User: The target is a DUF309 domain-containing protein from Roseobacteraceae.

Target sequence: MTPPPAWRPPHAYVPGQTPRHADGLFDRFGFDIDDIKGSDRWGLALAFIRDGYFWEAHELLEPIWIALPEESAERRIVQGLIQMANAGLKRRMKRDKAVARLEAIAQDLLAGARGHPGKAILGLNDSEIEALWRSALHRLPQAI

Starting minibinder: NSISEIIYQAVLELMIEFAKNGFTVEDNRKVQKIIDDITRISKDKEFNKRLKRFMLRFIKEDV

All structures and binding outcomes here are computed predictions, not measurements.

What does the binder substitution N28->Q do?

Advisor: N28->Q is predicted to bind much more weakly. Binder N28, in helix 2, rests against target I105, and with glutamine the binder has no reliable placement. The extra methylene may be hard to accommodate there.

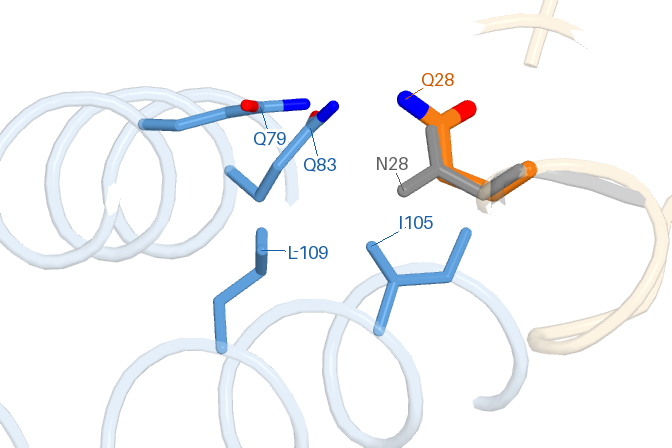
N28->Q near target Q79, Q83, I105 and L109, with the old side chain gray, the new one orange and target residues blue. These views use one predicted model apiece and draw its polar contacts as dashes; some don't hold up in repeat predictions, and the text doesn't count them.

User: What about F54->M?

Advisor: Predicted binding is about the same with F54->M. Neither side chain at this helix 3 position keeps in contact with the target, which probably explains the indifference. The starting sequence remains the working design.

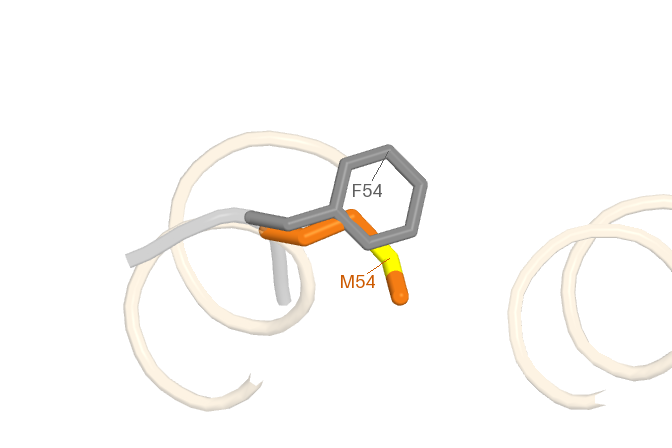
F54->M, with no target residue near enough to draw.

User: How does R29->E/D36->L/R53->Q fare?

Advisor: It is predicted to bind far worse and is dropped. Binder R29 and D36 in helix 2 and R53 in helix 3 form salt bridges with target D108, R75 and E62, respectively. Reversing or removing those charges plausibly explains why no convincing complex emerges, though no single substitution can be blamed.

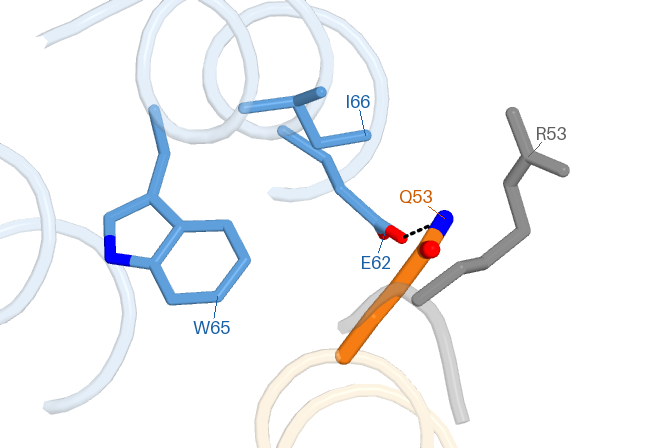
R53->Q beside target E62, W65 and I66.

User: And I59->L?

Advisor: I59->L is predicted to bind more tightly and joins the working design. Isoleucine at this helix 3 position only grazes target Q83 and L102, whereas leucine settles against L102, perhaps because it branches farther from the backbone. Binder L56 also gains contact with target Q79, and binder K60 a hydrogen bond to target H58, although some contacts elsewhere are lost.

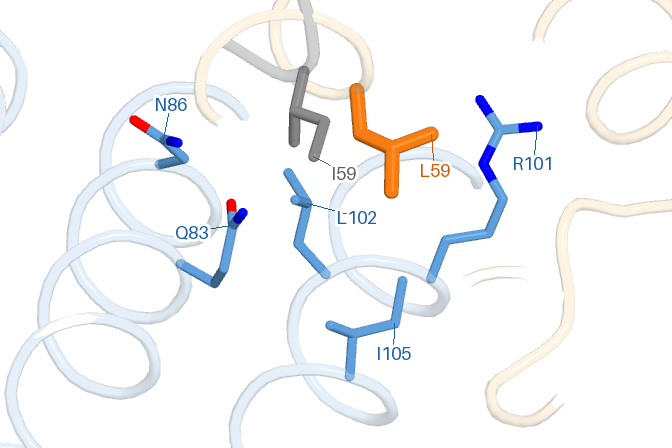
I59->L among target Q83, N86, R101, L102 and I105.

User: What happens with G22->S/Q32->R/K52->E?

Advisor: This trial is predicted to bind much worse, so the working design stays. Binder G22 lies in a loop skimming target R101, Q32 hydrogen-bonds to target Q79, and K52 leans on target W65. The variant cannot be placed with confidence. An arginine at binder position 32 might be repelled by target R75, but that effect is not isolated.

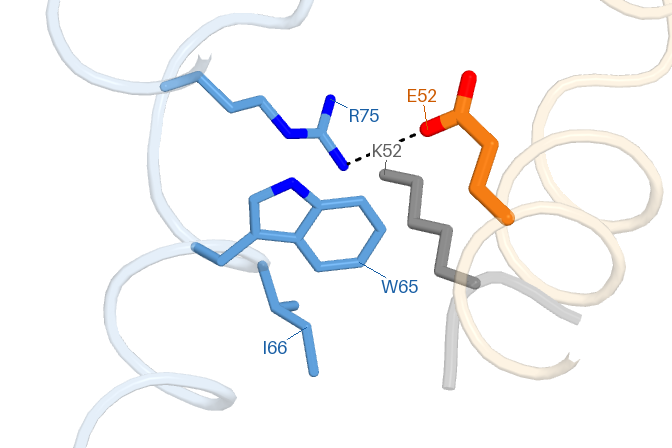
K52->E near target W65, I66 and R75.

User: What does V25->Y/R53->K/M55->W give?

Advisor: The variant is predicted to bind far more weakly and is set aside. Binder V25, in helix 2, nestles against target A104, I105 and D108, while R53 pairs with target E62 and M55 touches target W65. No dependable binding arrangement remains, possibly because the larger aromatic side chains crowd the interface.

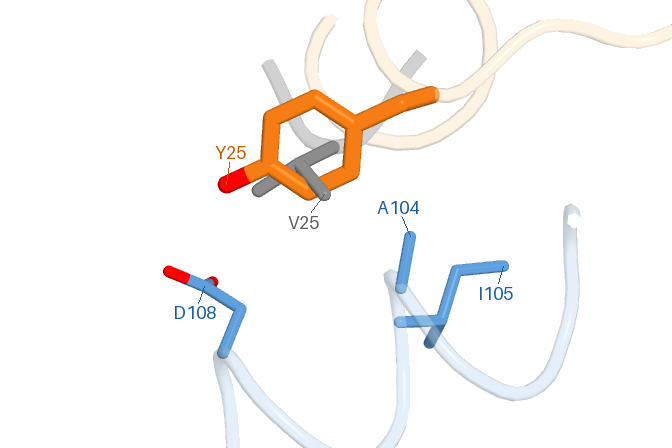
V25->Y beside target A104, I105 and D108.

User: How about F18->L/A19->K/M55->Y?

Advisor: This combination is predicted to bind better, and all three substitutions are carried forward. In helix 3, binder Y55 keeps methionine's contact with target W65 and adds a hydrogen bond to target Q79. A ring bearing a hydroxyl seems well suited to these aromatic and polar neighbors. In helix 1, position 18 makes no lasting target contact either way, and K19 brings a positive charge near target R101, normally a drawback. Tyrosine offers the clearest rationale, but the gain belongs to the set.

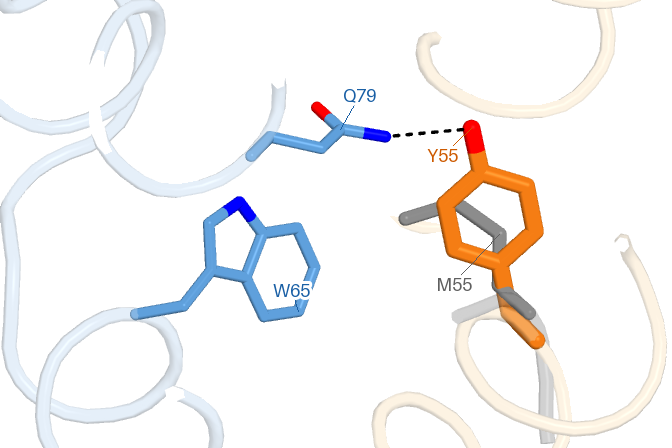
M55->Y with target W65 and Q79.

User: And F23->W/D36->Q/L56->F?

Advisor: Much weaker binding is predicted, and nothing is kept. Binder loop residue F23 lies against target R101 and I105, D36 pairs with target R75, and L56 in helix 3 fits among target E62, W65, Q79 and I82. Enlarging two packed side chains while removing a charge may be why the variant finds no clear position.

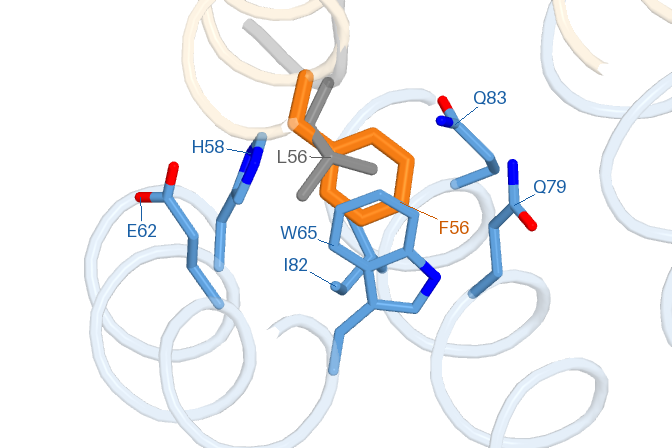
L56->F among target H58, E62, W65, Q79, I82 and Q83.

User: What does N28->Q do in the current working design?

Advisor: Here N28->Q is predicted to bind worse, so asparagine stays. Glutamine still touches target I105, but binder L59 trades contact with target Q83 for L102 and loses a backbone hydrogen bond with target R101. The longer side chain may disturb how the neighboring helix sits.

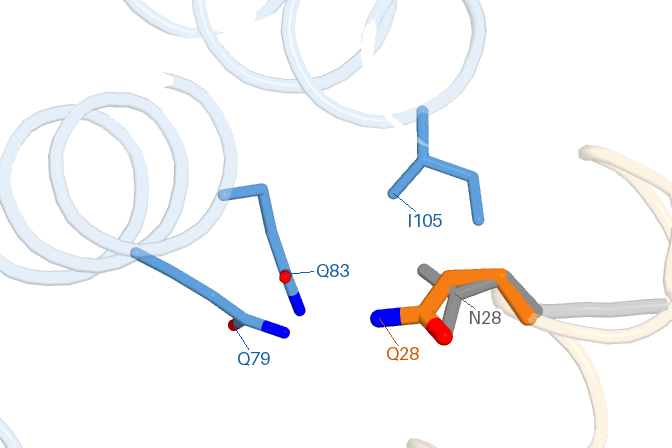
N28->Q beside target Q79, Q83 and I105.

User: What comes of F23->Y/Q32->E/L59->I?

Advisor: It is predicted to bind more tightly and becomes the working design. In helix 2, binder E32 exchanges glutamine's hydrogen bond to target Q79 for a salt bridge with target R75, while binder Y55 now also packs against Q79. Binder Y23 preserves the contacts with target R101 and I105, and the restored I59 those with target Q83 and R101. The new charge pair is a plausible contributor, though it is not tested alone.

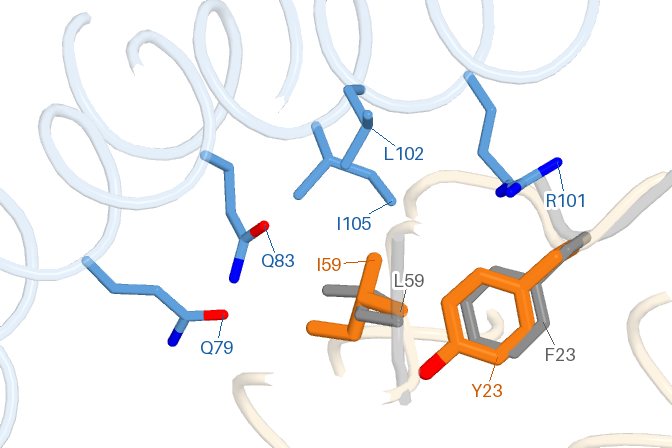
L59->I and F23->Y near target Q79, Q83, R101, L102 and I105.

User: How does N28->S/I59->T/E61->L compare?

Advisor: That trial is predicted to bind far worse and is discarded. Binder S28 still meets target I105, and T59 hydrogen-bonds to target Q83 and touches L102. In the binder's tail, however, L61 hardly reaches target K90, giving up glutamate's salt bridge to it and a backbone hydrogen bond with target R101. Binder L56 and K60 lose backbone hydrogen bonds too, suggesting that this whole end is less well anchored.

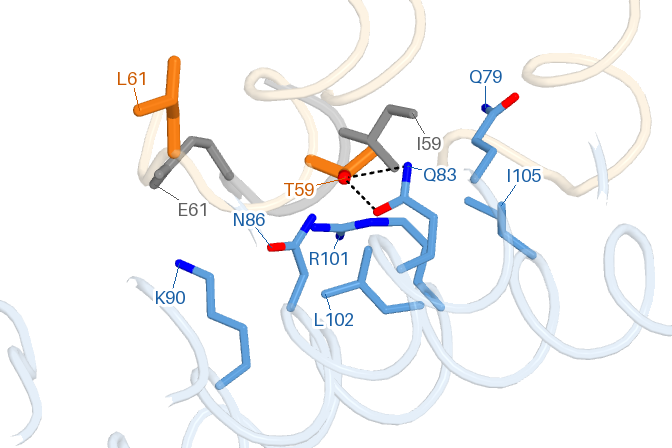
I59->T and E61->L near target Q83, K90, R101 and L102.

User: What about R29->F?

Advisor: With R29->F, the design is predicted to bind much more weakly, so arginine is retained. Its salt bridge to target D108 disappears, the phenylalanine lies against target R101 instead, and the binder shifts, taking its Y23 off target I105. Since this is a lone substitution, it suggests that the charge pair helps hold helix 2 in register.

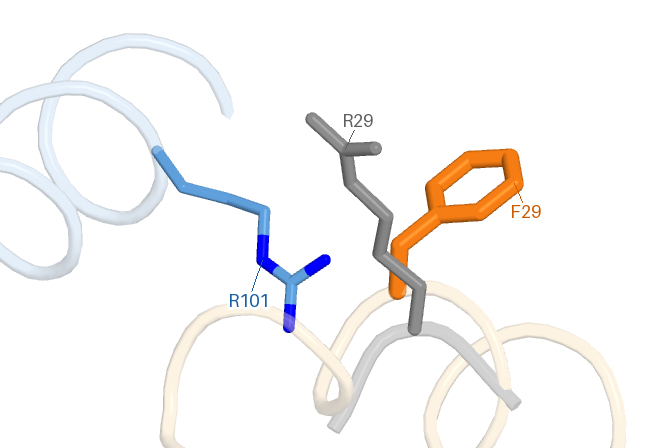
R29->F near target R101, with the old binder laid onto the new pose.

User: And R53->A?

Advisor: R53->A is predicted to bind about as well, leaving the working design unchanged. Arginine packs against target E62 and forms a salt bridge with it, whereas alanine only brushes target E62 and I66. This bridge seems dispensable, perhaps because binder R57 also pairs with target E62.

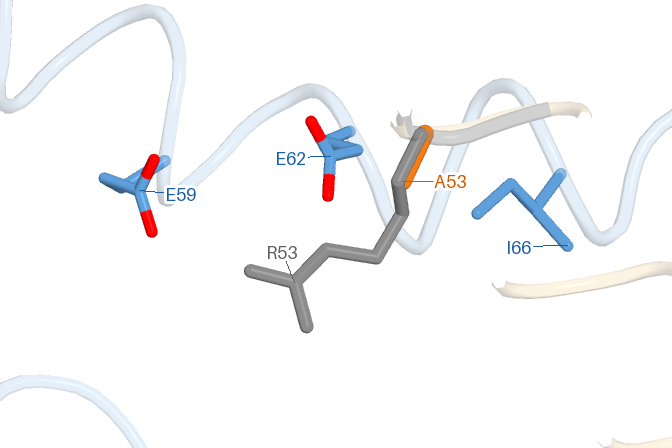
R53->A beside target E59, E62 and I66.

User: What is the effect of D36->N/I59->M/K60->A?

Advisor: The result is predicted to bind worse and is not adopted. Binder N36 makes a hydrogen bond to target R75 in place of a salt bridge, and binder E32 loses its bridge to that arginine as well. Binder M59 gains contact with target L102 and I105, while A60 no longer reaches target K90. The added packing may not repay those losses.

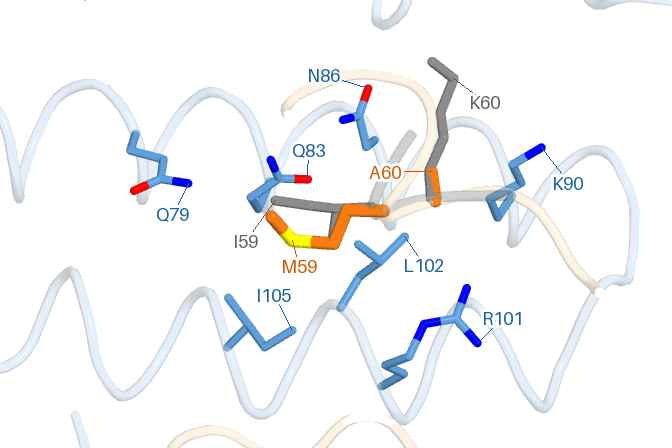
K60->A and I59->M among target Q83, N86, K90, L102 and I105.

User: How does D36->K/R40->N/Y55->L turn out?

Advisor: Predicted binding is far worse, so the working design holds. The substitutions put a positive charge at binder position 36 near target R75, remove the arginine that pairs with target E70, and take away the tyrosine that meets target W65 and Q79. Any of these could contribute to the lack of a trustworthy docked structure.

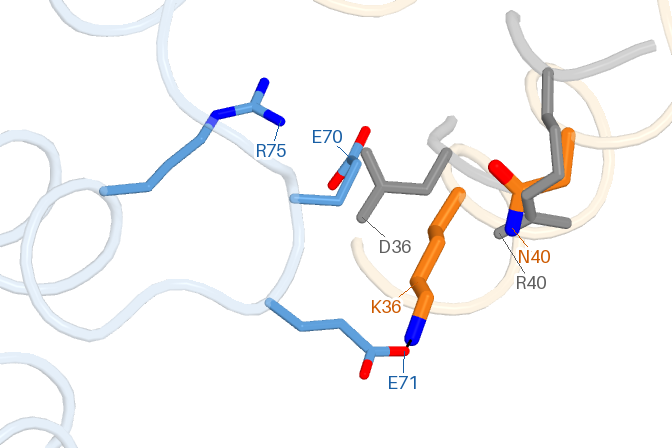
D36->K and R40->N near target E70, E71 and R75.

User: What about R53->K/K60->L/D62->N?

Advisor: This set is predicted to bind more weakly and is left behind. Binder K53 touches target E62 without a salt bridge, and N62 in the binder's tail loses aspartate's bridge to target R101. Binder L60 keeps target N86 but packs against H58 instead of K90 and L102. Binder Y55 and L56 also stop packing against target Q79, so the cost may be spread over several sites.

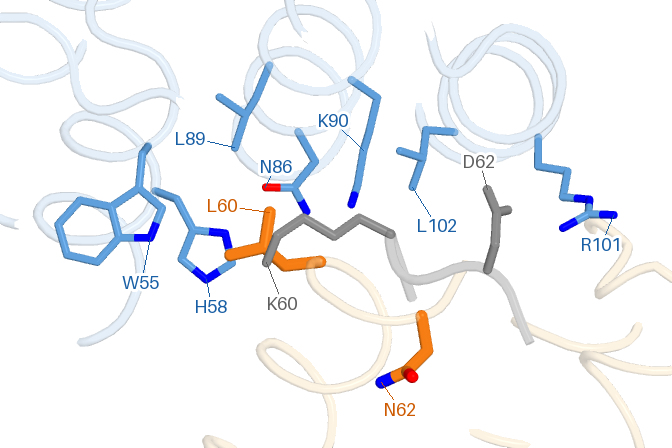
K60->L and D62->N near target H58, N86, K90, R101 and L102.

User: And V25->A/K60->L/D62->N?

Advisor: Essentially no change in binding is predicted, and the working design stays. Binder L60 and N62 behave as in the previous trial, while A25 keeps target D108 but loses A104 and I105. New hydrogen bonds from binder N28 and E32 to target Q79 may compensate. The contacts do not clearly explain why the two trials differ, especially as R53->A is tolerated.

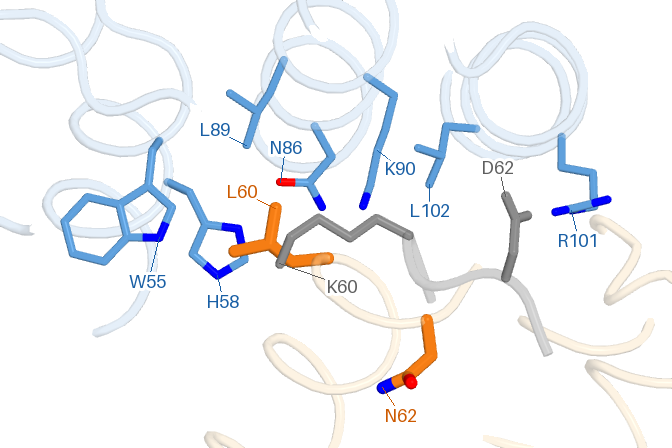
K60->L and D62->N with target W55, H58, N86, K90 and R101.

User: What does E32->W/D36->Y/L56->F do?

Advisor: It is predicted to bind much worse and is rejected. Both binder acids that pair with target R75 become bulky aromatics, and the leucine against target W65 and I82 grows too. The binder has no well-defined placement, plausibly from lost charge pairing combined with crowding.

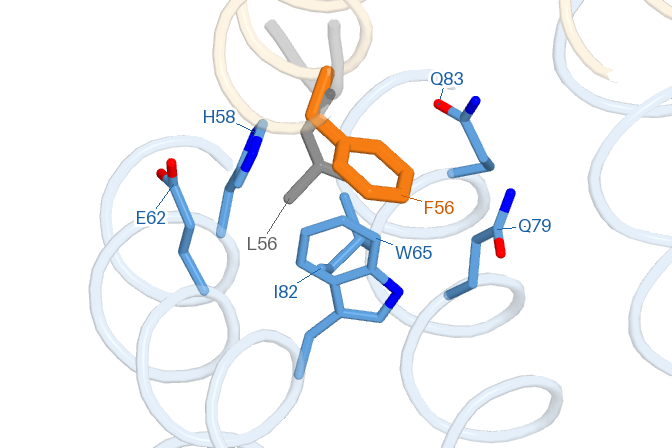
L56->F surrounded by target H58, E62, W65, Q79, I82 and Q83.

User: Which design is best overall, and what does this target want?

Advisor: The best carries F18->L/A19->K/F23->Y/Q32->E/M55->Y, with position 59 back to isoleucine, and is predicted to bind far better than the start.

Its sequence: NSISEIIYQAVLELMIELKKNGYTVEDNRKVEKIIDDITRISKDKEFNKRLKRFYLRFIKEDV

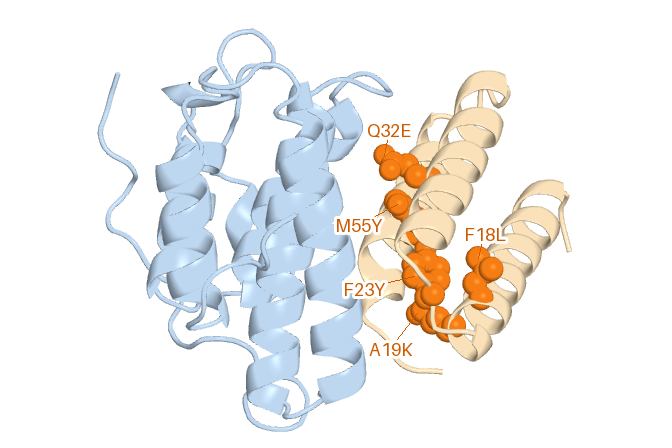
The whole final complex, with the target pale blue, the binder pale orange and side chains that differ from the start as orange spheres.

The predictions favor complementary charges along binder helix 2: arginine at 29 for target D108, acids at 32 and 36 for target R75, and arginine at 40 for target E70. Of these, only R29 is tested alone. Against target I105, they favor asparagine over glutamine at binder position 28, and accept phenylalanine or tyrosine at 23.

On helix 3, they favor tyrosine at 55 for target W65 and Q79, leucine at 56 for the patch around target I82, and isoleucine or leucine at 59 near target Q83. In the tail, glutamate at 61 appears useful opposite target K90. Binder positions 53 and 54 tolerate alanine and methionine, respectively.

The predictions argue against removing the charges facing target D108 and R75. They also disfavor added aromatic bulk at binder positions 25, 32, 36 and 56, although that evidence comes only from combined substitutions.